# Mutations of a Minibinder Against a Bacterial Phosphoesterase

The target is a phosphoesterase from Bacteria, and the binder is a 71-residue minibinder.

Target sequence: MQIGITSDTHIPVRAHSLPNILIQEFSRVDLILHAGDILTMDVLMELEKLAPVKAVYGNMDKPETREQLEEKIIVEVEDVKIGLIHGIGSKIGLASRIKKEFPETIDCIVYGHTHVPECRLEDNILFFNPGSPTDTVFAPYRSFGIIEVNGKRIKGRLIKID

Starting binder sequence: MRFEFTPKRDSEGRRAIQARITDEESGDVAYAAFWPRNGDDNNWEQMALEGFTDEEIAQAKAAFAEFKARQ

In silico complex, binder last:
Amino acid sequence: MQIGITSDTHIPVRAHSLPNILIQEFSRVDLILHAGDILTMDVLMELEKLAPVKAVYGNMDKPETREQLEEKIIVEVEDVKIGLIHGIGSKIGLASRIKKEFPETIDCIVYGHTHVPECRLEDNILFFNPGSPTDTVFAPYRSFGIIEVNGKRIKGRLIKID
Amino acid sequence: MRFEFTPKRDSEGRRAIQARITDEESGDVAYAAFWPRNGDDNNWEQMALEGFTDEEIAQAKAAFAEFKARQ
């Protein structure tokens, strides 16, 4: 199962639309996860044209968007459990704090907030931050991600834009 | 924390200074952005909105002052 991963799109404030390469890759996935800071439901409706979407809200999301979403969710894909959360507070030490938001049996945590792409296995948990596909100043580069699930096996891949 | 400052342009073409912040104990990296045209007080307000702690902001103030003094 192929999962498109994005976060911190900040549309329309920081960009007008999703990057074409993201749209192209996500047209081939089975599910899309958005880890928050979206900023409007229009972005989620555009993603829904490509695949089913699950999303959480972030700290910059508009009130009407927050009202329609959860702060964190667990998505079950085949034999894995994927936690989805944006993150709050300091960007330093964030992964350790969000680990506490999920059961120790979680297989993967997809998060955002930092705009820093990361794909790292720690304590049998895959920590996956897709970065931002639109940000050039709070991020090292623009990016998004793909997660592949095969039964109990999970593998993440970061895609740099440009 | 260690700070590296780099000129950048934001999505609207405005001049910014990107601060790459490394926590030396964890190796964690975070980014902040400063806009010279808005004045320094706006930089610290932005960092607070982004979730940086008062201690992290205080360190950023000191590092940025050193950076500007060397320009």

The structures and the binding outcomes below were all computed; they reflect how good the interface was predicted to be, and no experiment stands behind them.

## Tyr31 to Thr

Tyr31 sat on the binder's third strand, where its aromatic ring packed against target residues Val116, Phe138, Ala139 and Pro140. This mutation replaced it with the much smaller Thr.

Annotation for Tyr31 to Thr: predicted to be strongly affinity-reducing. The working design kept Tyr31. The model no longer settled on one placement of the binder, so there were no new contacts to read. A likely reason is that Thr, small and without a ring, could not cover the mostly nonpolar surface that Tyr had filled.

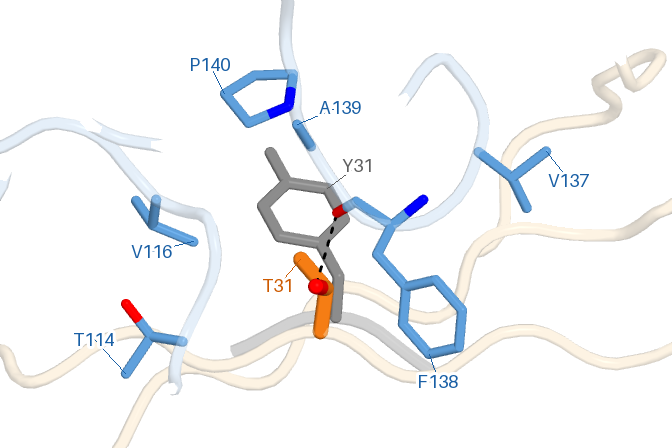
Close-up of Tyr31 to Thr, with the old side chain in gray, the new one in orange and target residues, including Val116, Phe138, Ala139 and Pro140, in blue. Each close-up shows one of several predicted models, with close polar atoms joined by dashes; the description keeps to bonds found in a majority of the models.

## Lys8 to Ala, Asp28 to Leu and Glu50 to Lys

Three binder positions changed together. Lys8, on the first strand, made only slight contact with target Thr136 and Val137. Asp28, on the third strand, used its side chain to hydrogen-bond to the backbone of target Gly93. Glu50, in a loop, formed a salt bridge with target Lys91 and also packed against target Phe138.

With Lys8 to Ala, Asp28 to Leu and Glu50 to Lys in place, binding was predicted to fall sharply, and the working design stayed as it was. Again no reliable placement emerged. Glu50 to Lys probably contributed, since it set a positive charge where a negative one had paired with target Lys91, but the three effects cannot be separated.

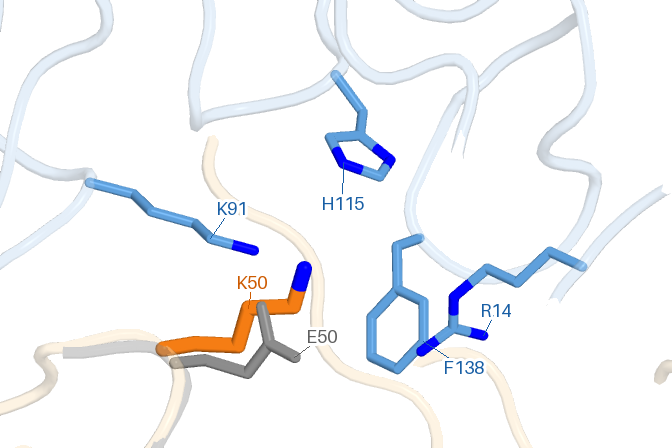
Close-up of Glu50 to Lys, laid onto the earlier design's pose, with target residues Arg14, Lys91, His115 and Phe138.

## Arg9 to Ala and Gln18 to Arg

Arg9, on the binder's first strand, lightly touched target Thr136 and Val137. Gln18, on the second strand, did more: its side chain hydrogen-bonded to the backbone of target Val137 and Ala139.

Next to the working design, the Arg9 to Ala and Gln18 to Arg variant was predicted to bind the target worse, so neither mutation was kept. Ala9 made no lasting contact. Arg18 kept the hydrogen bond to the backbone of target Ala139 but lost the one to Val137, and binder Tyr31 no longer packed against Ala139. The larger, charged Arg was perhaps a poorer fit than Gln, though the loss of Arg9 may have mattered too.

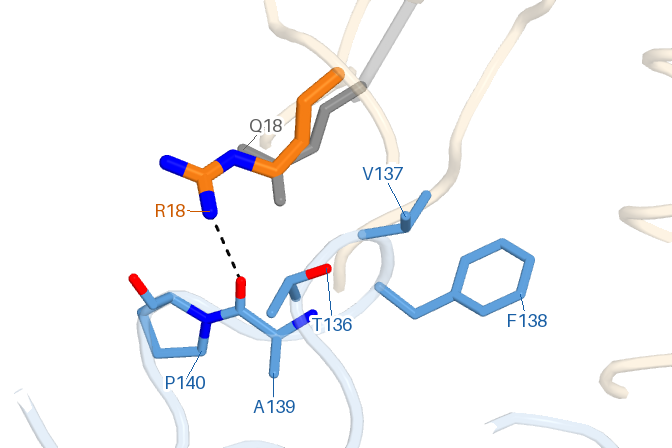
Close-up of Gln18 to Arg, with target residues Thr136, Val137, Phe138, Ala139 and Pro140.

## Ala16 to His and Met47 to Asp

Ala16, on the second strand, and Met47, on the fourth, had no lasting contact with the target. One became an aromatic His, the other a negatively charged Asp.

Under the Ala16 to His and Met47 to Asp variant, interaction with the target was predicted to be favoured, and both mutations entered the working design. His16 now packed against target Val137, while Asp47 still touched nothing on the target. Elsewhere, binder Gly51 gained a backbone-to-backbone hydrogen bond with target Lys91, and binder Glu56 packed against target Ile92. There were losses as well: Ala33 left Val137, and Glu50 gave up its salt bridge with Lys91. The larger His side chain offers a plausible reason for the gain, but the pair was never split.

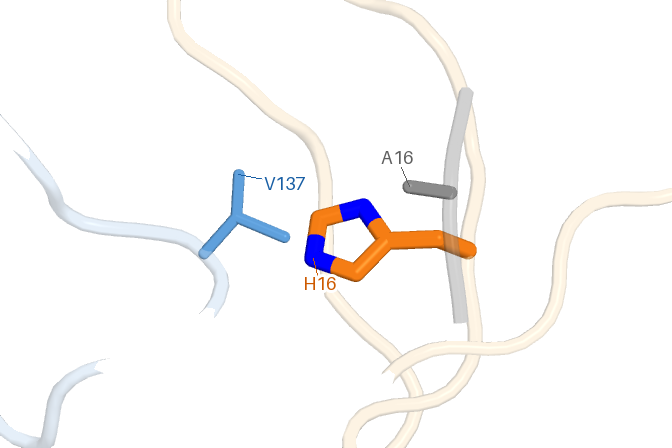
Close-up of Ala16 to His, with target residue Val137.

## Ala33 to Lys and Phe52 to Trp

Ala33, on the third strand, packed against target Phe138. Phe52, in a loop, packed against target Lys91 and Ile92. The first mutation exchanged a small nonpolar side chain for a long charged one; the second kept an aromatic ring but made it bulkier.

Binding of the target by this binder after Ala33 to Lys and Phe52 to Trp was predicted to deteriorate markedly, and the working design was left unchanged. No dependable contacts could be read from the model. A charged Lys probably suited the space beside Phe138 badly, but Trp52 may share the blame.

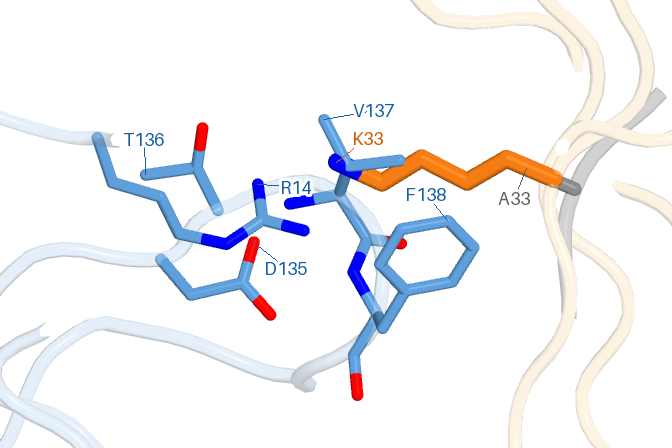
Close-up of Ala33 to Lys, laid onto the earlier design's pose, with target residues Arg14, Asp135, Thr136, Val137 and Phe138.

## Lys8 to Arg and Gln18 to Ile

Lys8 touched target Thr136 only slightly. Gln18 still held the backbone of target Val137 and Ala139 through its side chain. Here Lys8 became Arg, keeping its positive charge, and Gln18 became the nonpolar Ile.

Annotation for Lys8 to Arg and Gln18 to Ile: predicted to be strongly affinity-reducing. Neither change was carried forward. Arg8 brushed Thr136 and Ala139, while Ile18 made only faint contact with Val137. Binder His16 also lost Val137, and Tyr31 lost Ala139. The likeliest reason is that the side chain of Ile cannot hydrogen-bond as that of Gln did.

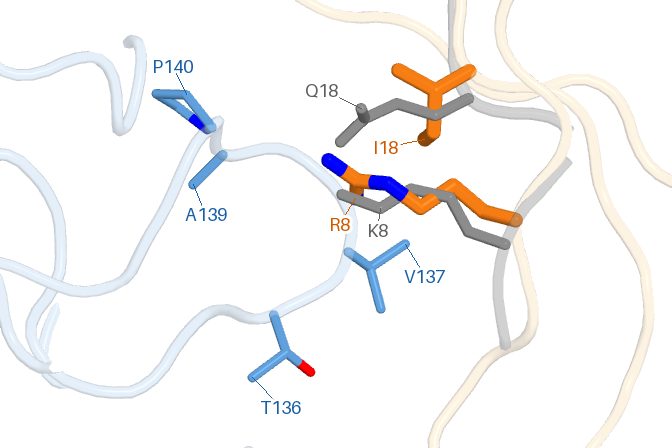
Close-up of Gln18 to Ile and Lys8 to Arg, with target residues Thr136, Val137, Ala139 and Pro140.

## His16 to Ala, Asn43 to Asp and Gln59 to Arg

His16 packed against target Val137. Asn43, in a loop, and Gln59, on the helix, had no lasting contact with the target. This variant returned position 16 to Ala and altered the charge at the other two.

With His16 to Ala, Asn43 to Asp and Gln59 to Arg in place, binding was predicted to fall, and the working design kept all three original residues. Ala16 only grazed Val137, and Asp43 and Arg59 remained out of contact. The smaller side chain at position 16 is the most visible reason, although the other two mutations could have acted indirectly.

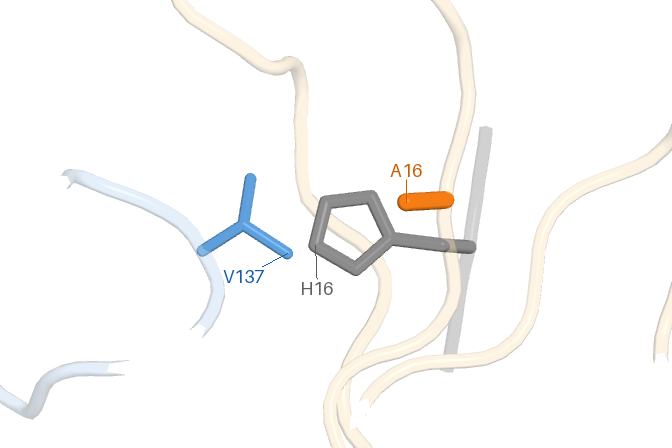
Close-up of His16 to Ala, with target residue Val137.

## Tyr31 to Phe, Glu50 to Gln and Thr53 to His

Tyr31 still packed against target Val116, Phe138, Ala139 and Pro140. Glu50 now only brushed Lys91, and Thr53, also in a loop, lightly touched Ser90. Tyr31 to Phe kept the ring but removed the hydroxyl; Glu50 to Gln removed a negative charge.

Next to the working design, the Tyr31 to Phe, Glu50 to Gln and Thr53 to His variant was predicted to bind the target much worse, and it was set aside. The model gave no trustworthy placement. The lost hydroxyl and the lost charge are both possible reasons, and nothing here tells them apart or clears His53.

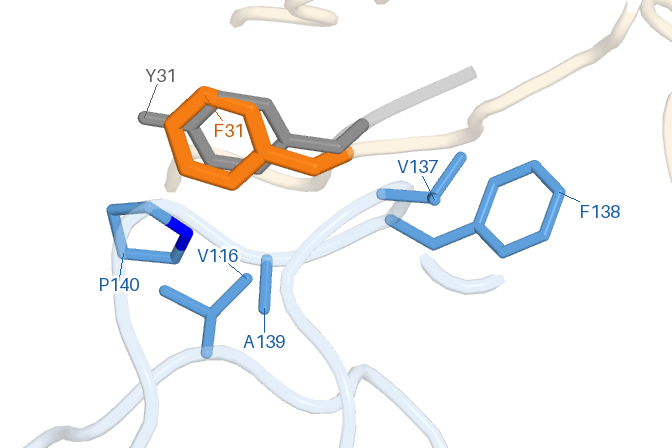
Close-up of Tyr31 to Phe, laid onto the earlier design's pose, with target residues Val116, Val137, Phe138, Ala139 and Pro140.

## Gln46 to Tyr

Gln46, on the fourth strand, had no lasting contact with the target. This single mutation put a larger aromatic residue there.

Under the Gln46 to Tyr variant, interaction with the target was predicted to be favoured, and Tyr46 joined the working design. Tyr46 itself did not touch the target either. Its neighbours changed instead: binder Asp47 and Leu49 now packed against target Phe138, and Glu50 hydrogen-bonded to target Asn59. The benefit therefore looks indirect, but the contacts do not show how Tyr46 brought it about.

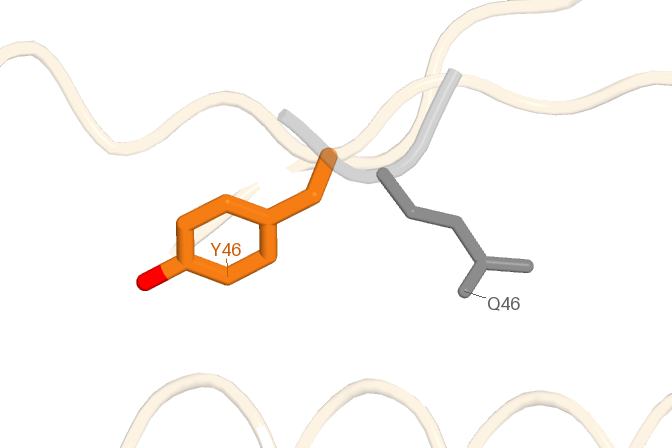
Close-up of Gln46 to Tyr, where no target residue lies close enough to be drawn.

## His16 to Ala and Asp47 to Met

His16 packed against target Val137, and Asp47 now packed against target Phe138. Both positions changed at once, each returning to its residue in the starting design.

Binding of the target by this binder after His16 to Ala and Asp47 to Met was predicted to deteriorate, so His16 and Asp47 stayed. Ala16 lost its contact with the target, and Met47 only skimmed Phe138, even though binder Trp35 gained packing there. The smaller Ala16 probably left Val137 less covered; how much Met47 added is unknown.

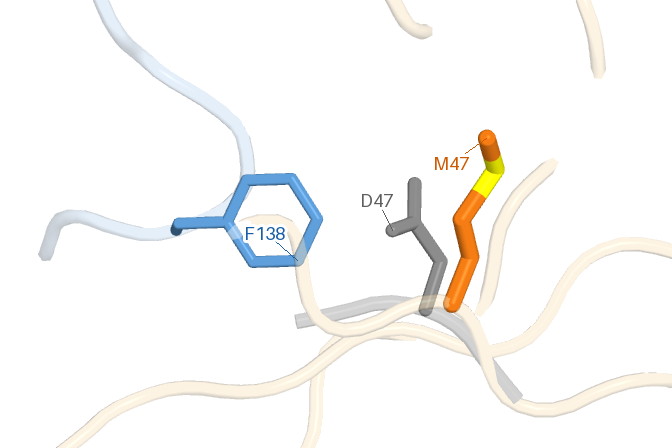
Close-up of Asp47 to Met, with target residue Phe138.

## Met1 to Leu, Gln18 to Asp and Glu56 to Gln

Met1, at the start of the binder, slightly touched target Ile92. Gln18 held the backbone of target Val137 and Ala139. Glu56, on the helix, hydrogen-bonded to target Ser90 and packed against Ile92.

Annotation for Met1 to Leu, Gln18 to Asp and Glu56 to Gln: predicted to be strongly affinity-reducing. The working design did not change. With no settled placement, the new side chains had no contacts to examine. Asp is shorter than Gln and carries a charge, so it may have been a poor replacement at position 18, but the loss of charge at Glu56 is an equally open explanation.

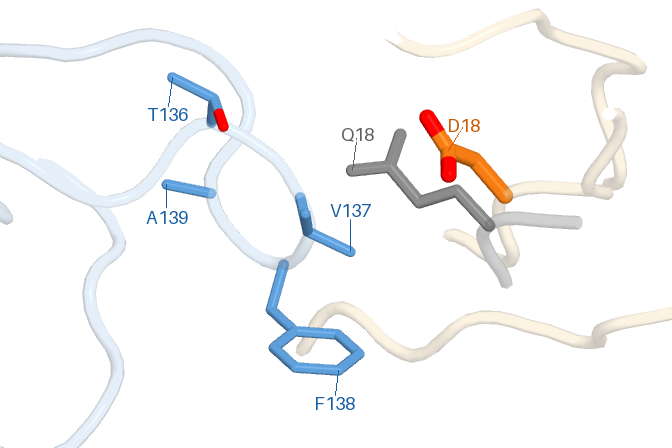
Close-up of Gln18 to Asp, with target residues Thr136, Val137, Phe138 and Ala139.

## Phe67 to Trp

Phe67 lay on the helix, with no lasting contact with the target. The mutation exchanged one aromatic residue for a larger one.

With Phe67 to Trp in place, binding was predicted to stay about level, and the working design retained Phe67. Trp67 did not reach the target either, which probably explains why so little changed.

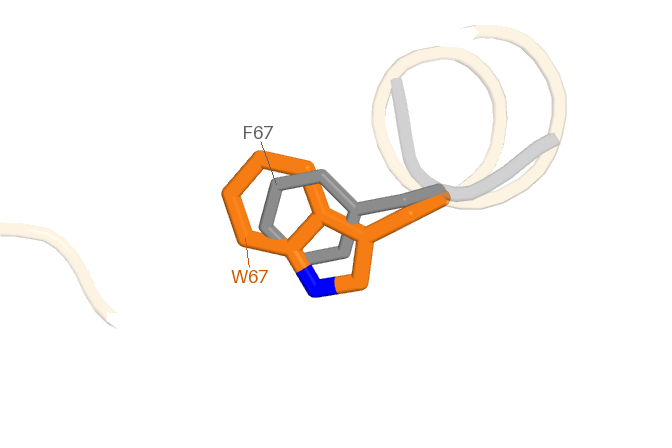
Close-up of Phe67 to Trp, where no target residue lies close enough to be drawn.

## Ser11 to Asp, Ala48 to Asp and Leu49 to Lys

All three positions lay in binder loops. Ser11 slightly touched target Thr136, Ala48 brushed target Lys91 and Phe138, and Leu49 packed against Phe138. Two negative charges and one positive charge came in together.

Next to the working design, the Ser11 to Asp, Ala48 to Asp and Leu49 to Lys variant was predicted to bind the target better, and all three mutations were carried forward. Asp11 formed a salt bridge with target Arg142. Asp48 formed another with target Lys91 and packed against Phe138. Binder Phe52 gained packing on Ile92, while Lys49 lost its contact and Glu50 lost its hydrogen bond to Asn59. The likely reason is the pairing of new negative charges with positive target residues; Lys49 has no visible contribution.

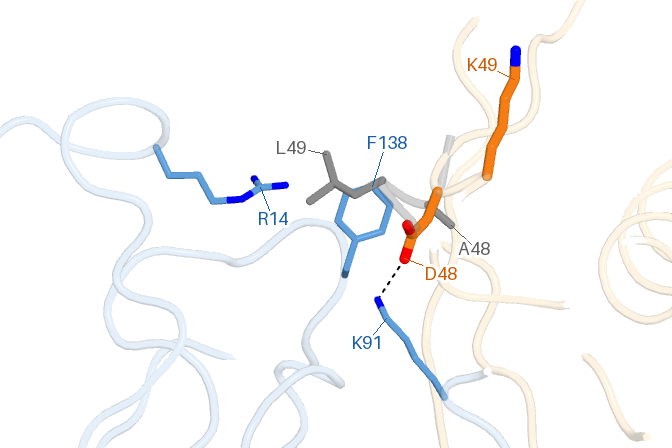
Close-up of Ala48 to Asp and Leu49 to Lys, with target residues Arg14, Lys91 and Phe138.

## Gln18 to Val and Asp48 to Asn

Gln18 now reached the backbone of target Thr136, Val137 and Ala139. Asp48 held its salt bridge with target Lys91 and packed against Phe138.

Under the Gln18 to Val and Asp48 to Asn variant, interaction with the target was predicted to be strongly disfavoured, and both original residues were kept. Val18 barely met Val137. Asn48 still packed against Phe138 but had no charge to pair with Lys91. Other binder contacts went too: Lys8 with the backbone of Thr136, Asp11 with Arg142, and His16 with Val137. Lost hydrogen bonding and lost charge are both likely reasons.

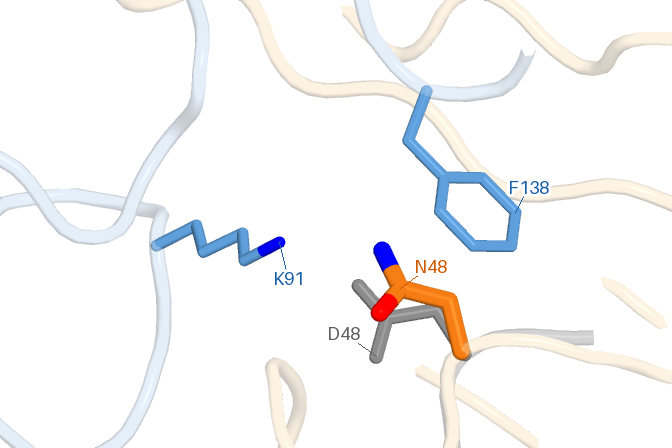
Close-up of Asp48 to Asn, made alongside Gln18 to Val, with target residues Lys91 and Phe138.

## Asp23 to Asn and Asp48 to Asn

Asp23, on the second strand, packed against target Ile92. Asp48 again supplied the salt bridge with target Lys91 and packing on Phe138. Both mutations removed a negative charge while barely changing size.

Binding of the target by this binder after Asp23 to Asn and Asp48 to Asn was predicted to deteriorate, and the working design kept both Asp residues. Asn23 still packed against Ile92, and Asn48 against Phe138. The salt bridge to Lys91 was gone, however, as was the one between binder Asp11 and target Arg142. Weaker charge pairing is the probable reason.

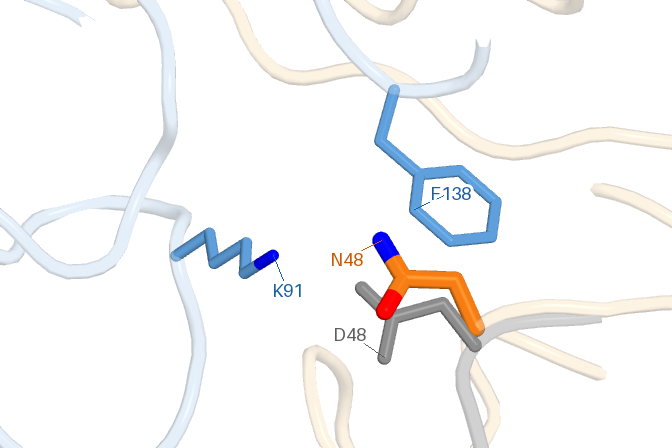
Close-up of Asp48 to Asn, made alongside Asp23 to Asn, with target residues Lys91 and Phe138.

## Asp47 to Asn and Glu50 to Tyr

Asp47 packed against target Phe138, and Glu50 lightly touched target Gly89. One mutation removed a charge; the other replaced a charged side chain with an aromatic one.

Annotation for Asp47 to Asn and Glu50 to Tyr: predicted to be affinity-reducing. Neither was adopted. Asn47 kept its packing on Phe138, and Tyr50 even gained packing on target Met60. The contacts alone do not explain the decline.

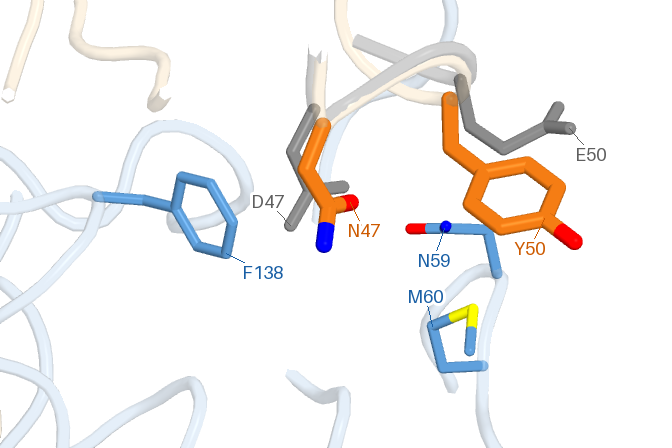
Close-up of Glu50 to Tyr and Asp47 to Asn, with target residues Asn59, Met60 and Phe138.

## Glu56 to Lys

Glu56, on the helix, hydrogen-bonded to target Ser90 and packed against target Ile92. This single mutation reversed its charge.

With Glu56 to Lys in place, binding was predicted to fall sharply, and Glu56 stayed. Lys56 made no lasting contact with the target. Binder Asp48 lost both its salt bridge with Lys91 and its packing on Phe138, although its backbone now hydrogen-bonded to Lys91. Phe52 also left Lys91, and binder Lys49 came close to the like-charged target Arg14. A positive charge was probably unwelcome near target Lys91.

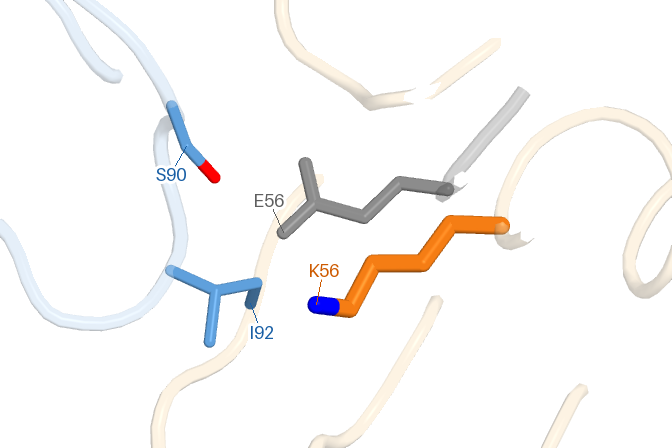
Close-up of Glu56 to Lys, with target residues Ser90 and Ile92.

## The Final Design

The best design overall was the working design that arose with Ser11 to Asp, Ala48 to Asp and Leu49 to Lys. It also carried Ala16 to His, Met47 to Asp and Gln46 to Tyr, and it was predicted to bind far better than the starting design.

Final binder sequence: MRFEFTPKRDDEGRRHIQARITDEESGDVAYAAFWPRNGDDNNWEYDDKEGFTDEEIAQAKAAFAEFKARQ

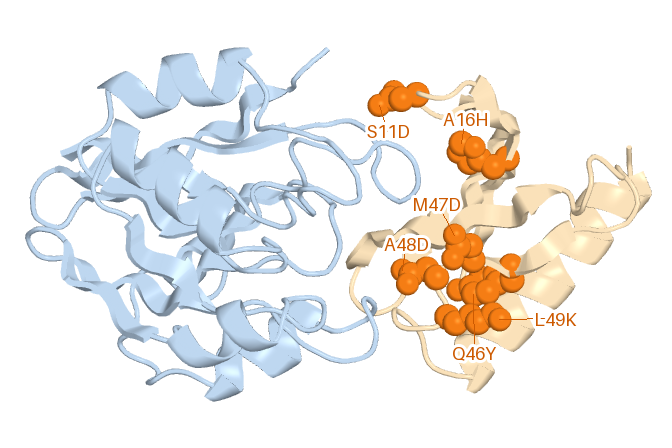
The whole final complex, with the target in pale blue, the binder in pale orange and the side chains that differ from the start as orange spheres.

## What This Target Wants from a Binder

The predictions favor a large aromatic residue at position 31, against target Val116, Phe138, Ala139 and Pro140. Thr alone was costly there. Phe also did badly, but in company, so the value of the Tyr hydroxyl remains uncertain.

At position 18, they favor Gln, whose side chain can hydrogen-bond to the backbone of the target's 136 to 139 stretch. Arg, Ile, Asp and Val all accompanied a decline, though never alone. Beside it, His at position 16 appears to suit Val137 better than Ala, again judging only from combined mutations.

Target Lys91 and Arg142 call for negative charge. Asp48 and Asp11 supplied it, and both variants with Asn48 lost both salt bridges and were predicted to be weaker. Glu56 is the clearest case on the helix: reversing its charge was harmful by itself. Keeping Glu50 also looks prudent, since Lys, Gln and Tyr all appeared in weaker variants, but its own role was never isolated.

Tyr46 shows that a residue without target contact can still help, whereas Phe67 to Trp made little difference. The predictions advise against shrinking the aromatic residue at position 31, giving up the polar side chain at position 18, or placing positive charge near Lys91. Lys49 calls for caution: it arrived with a predicted gain, but it made no lasting contact of its own.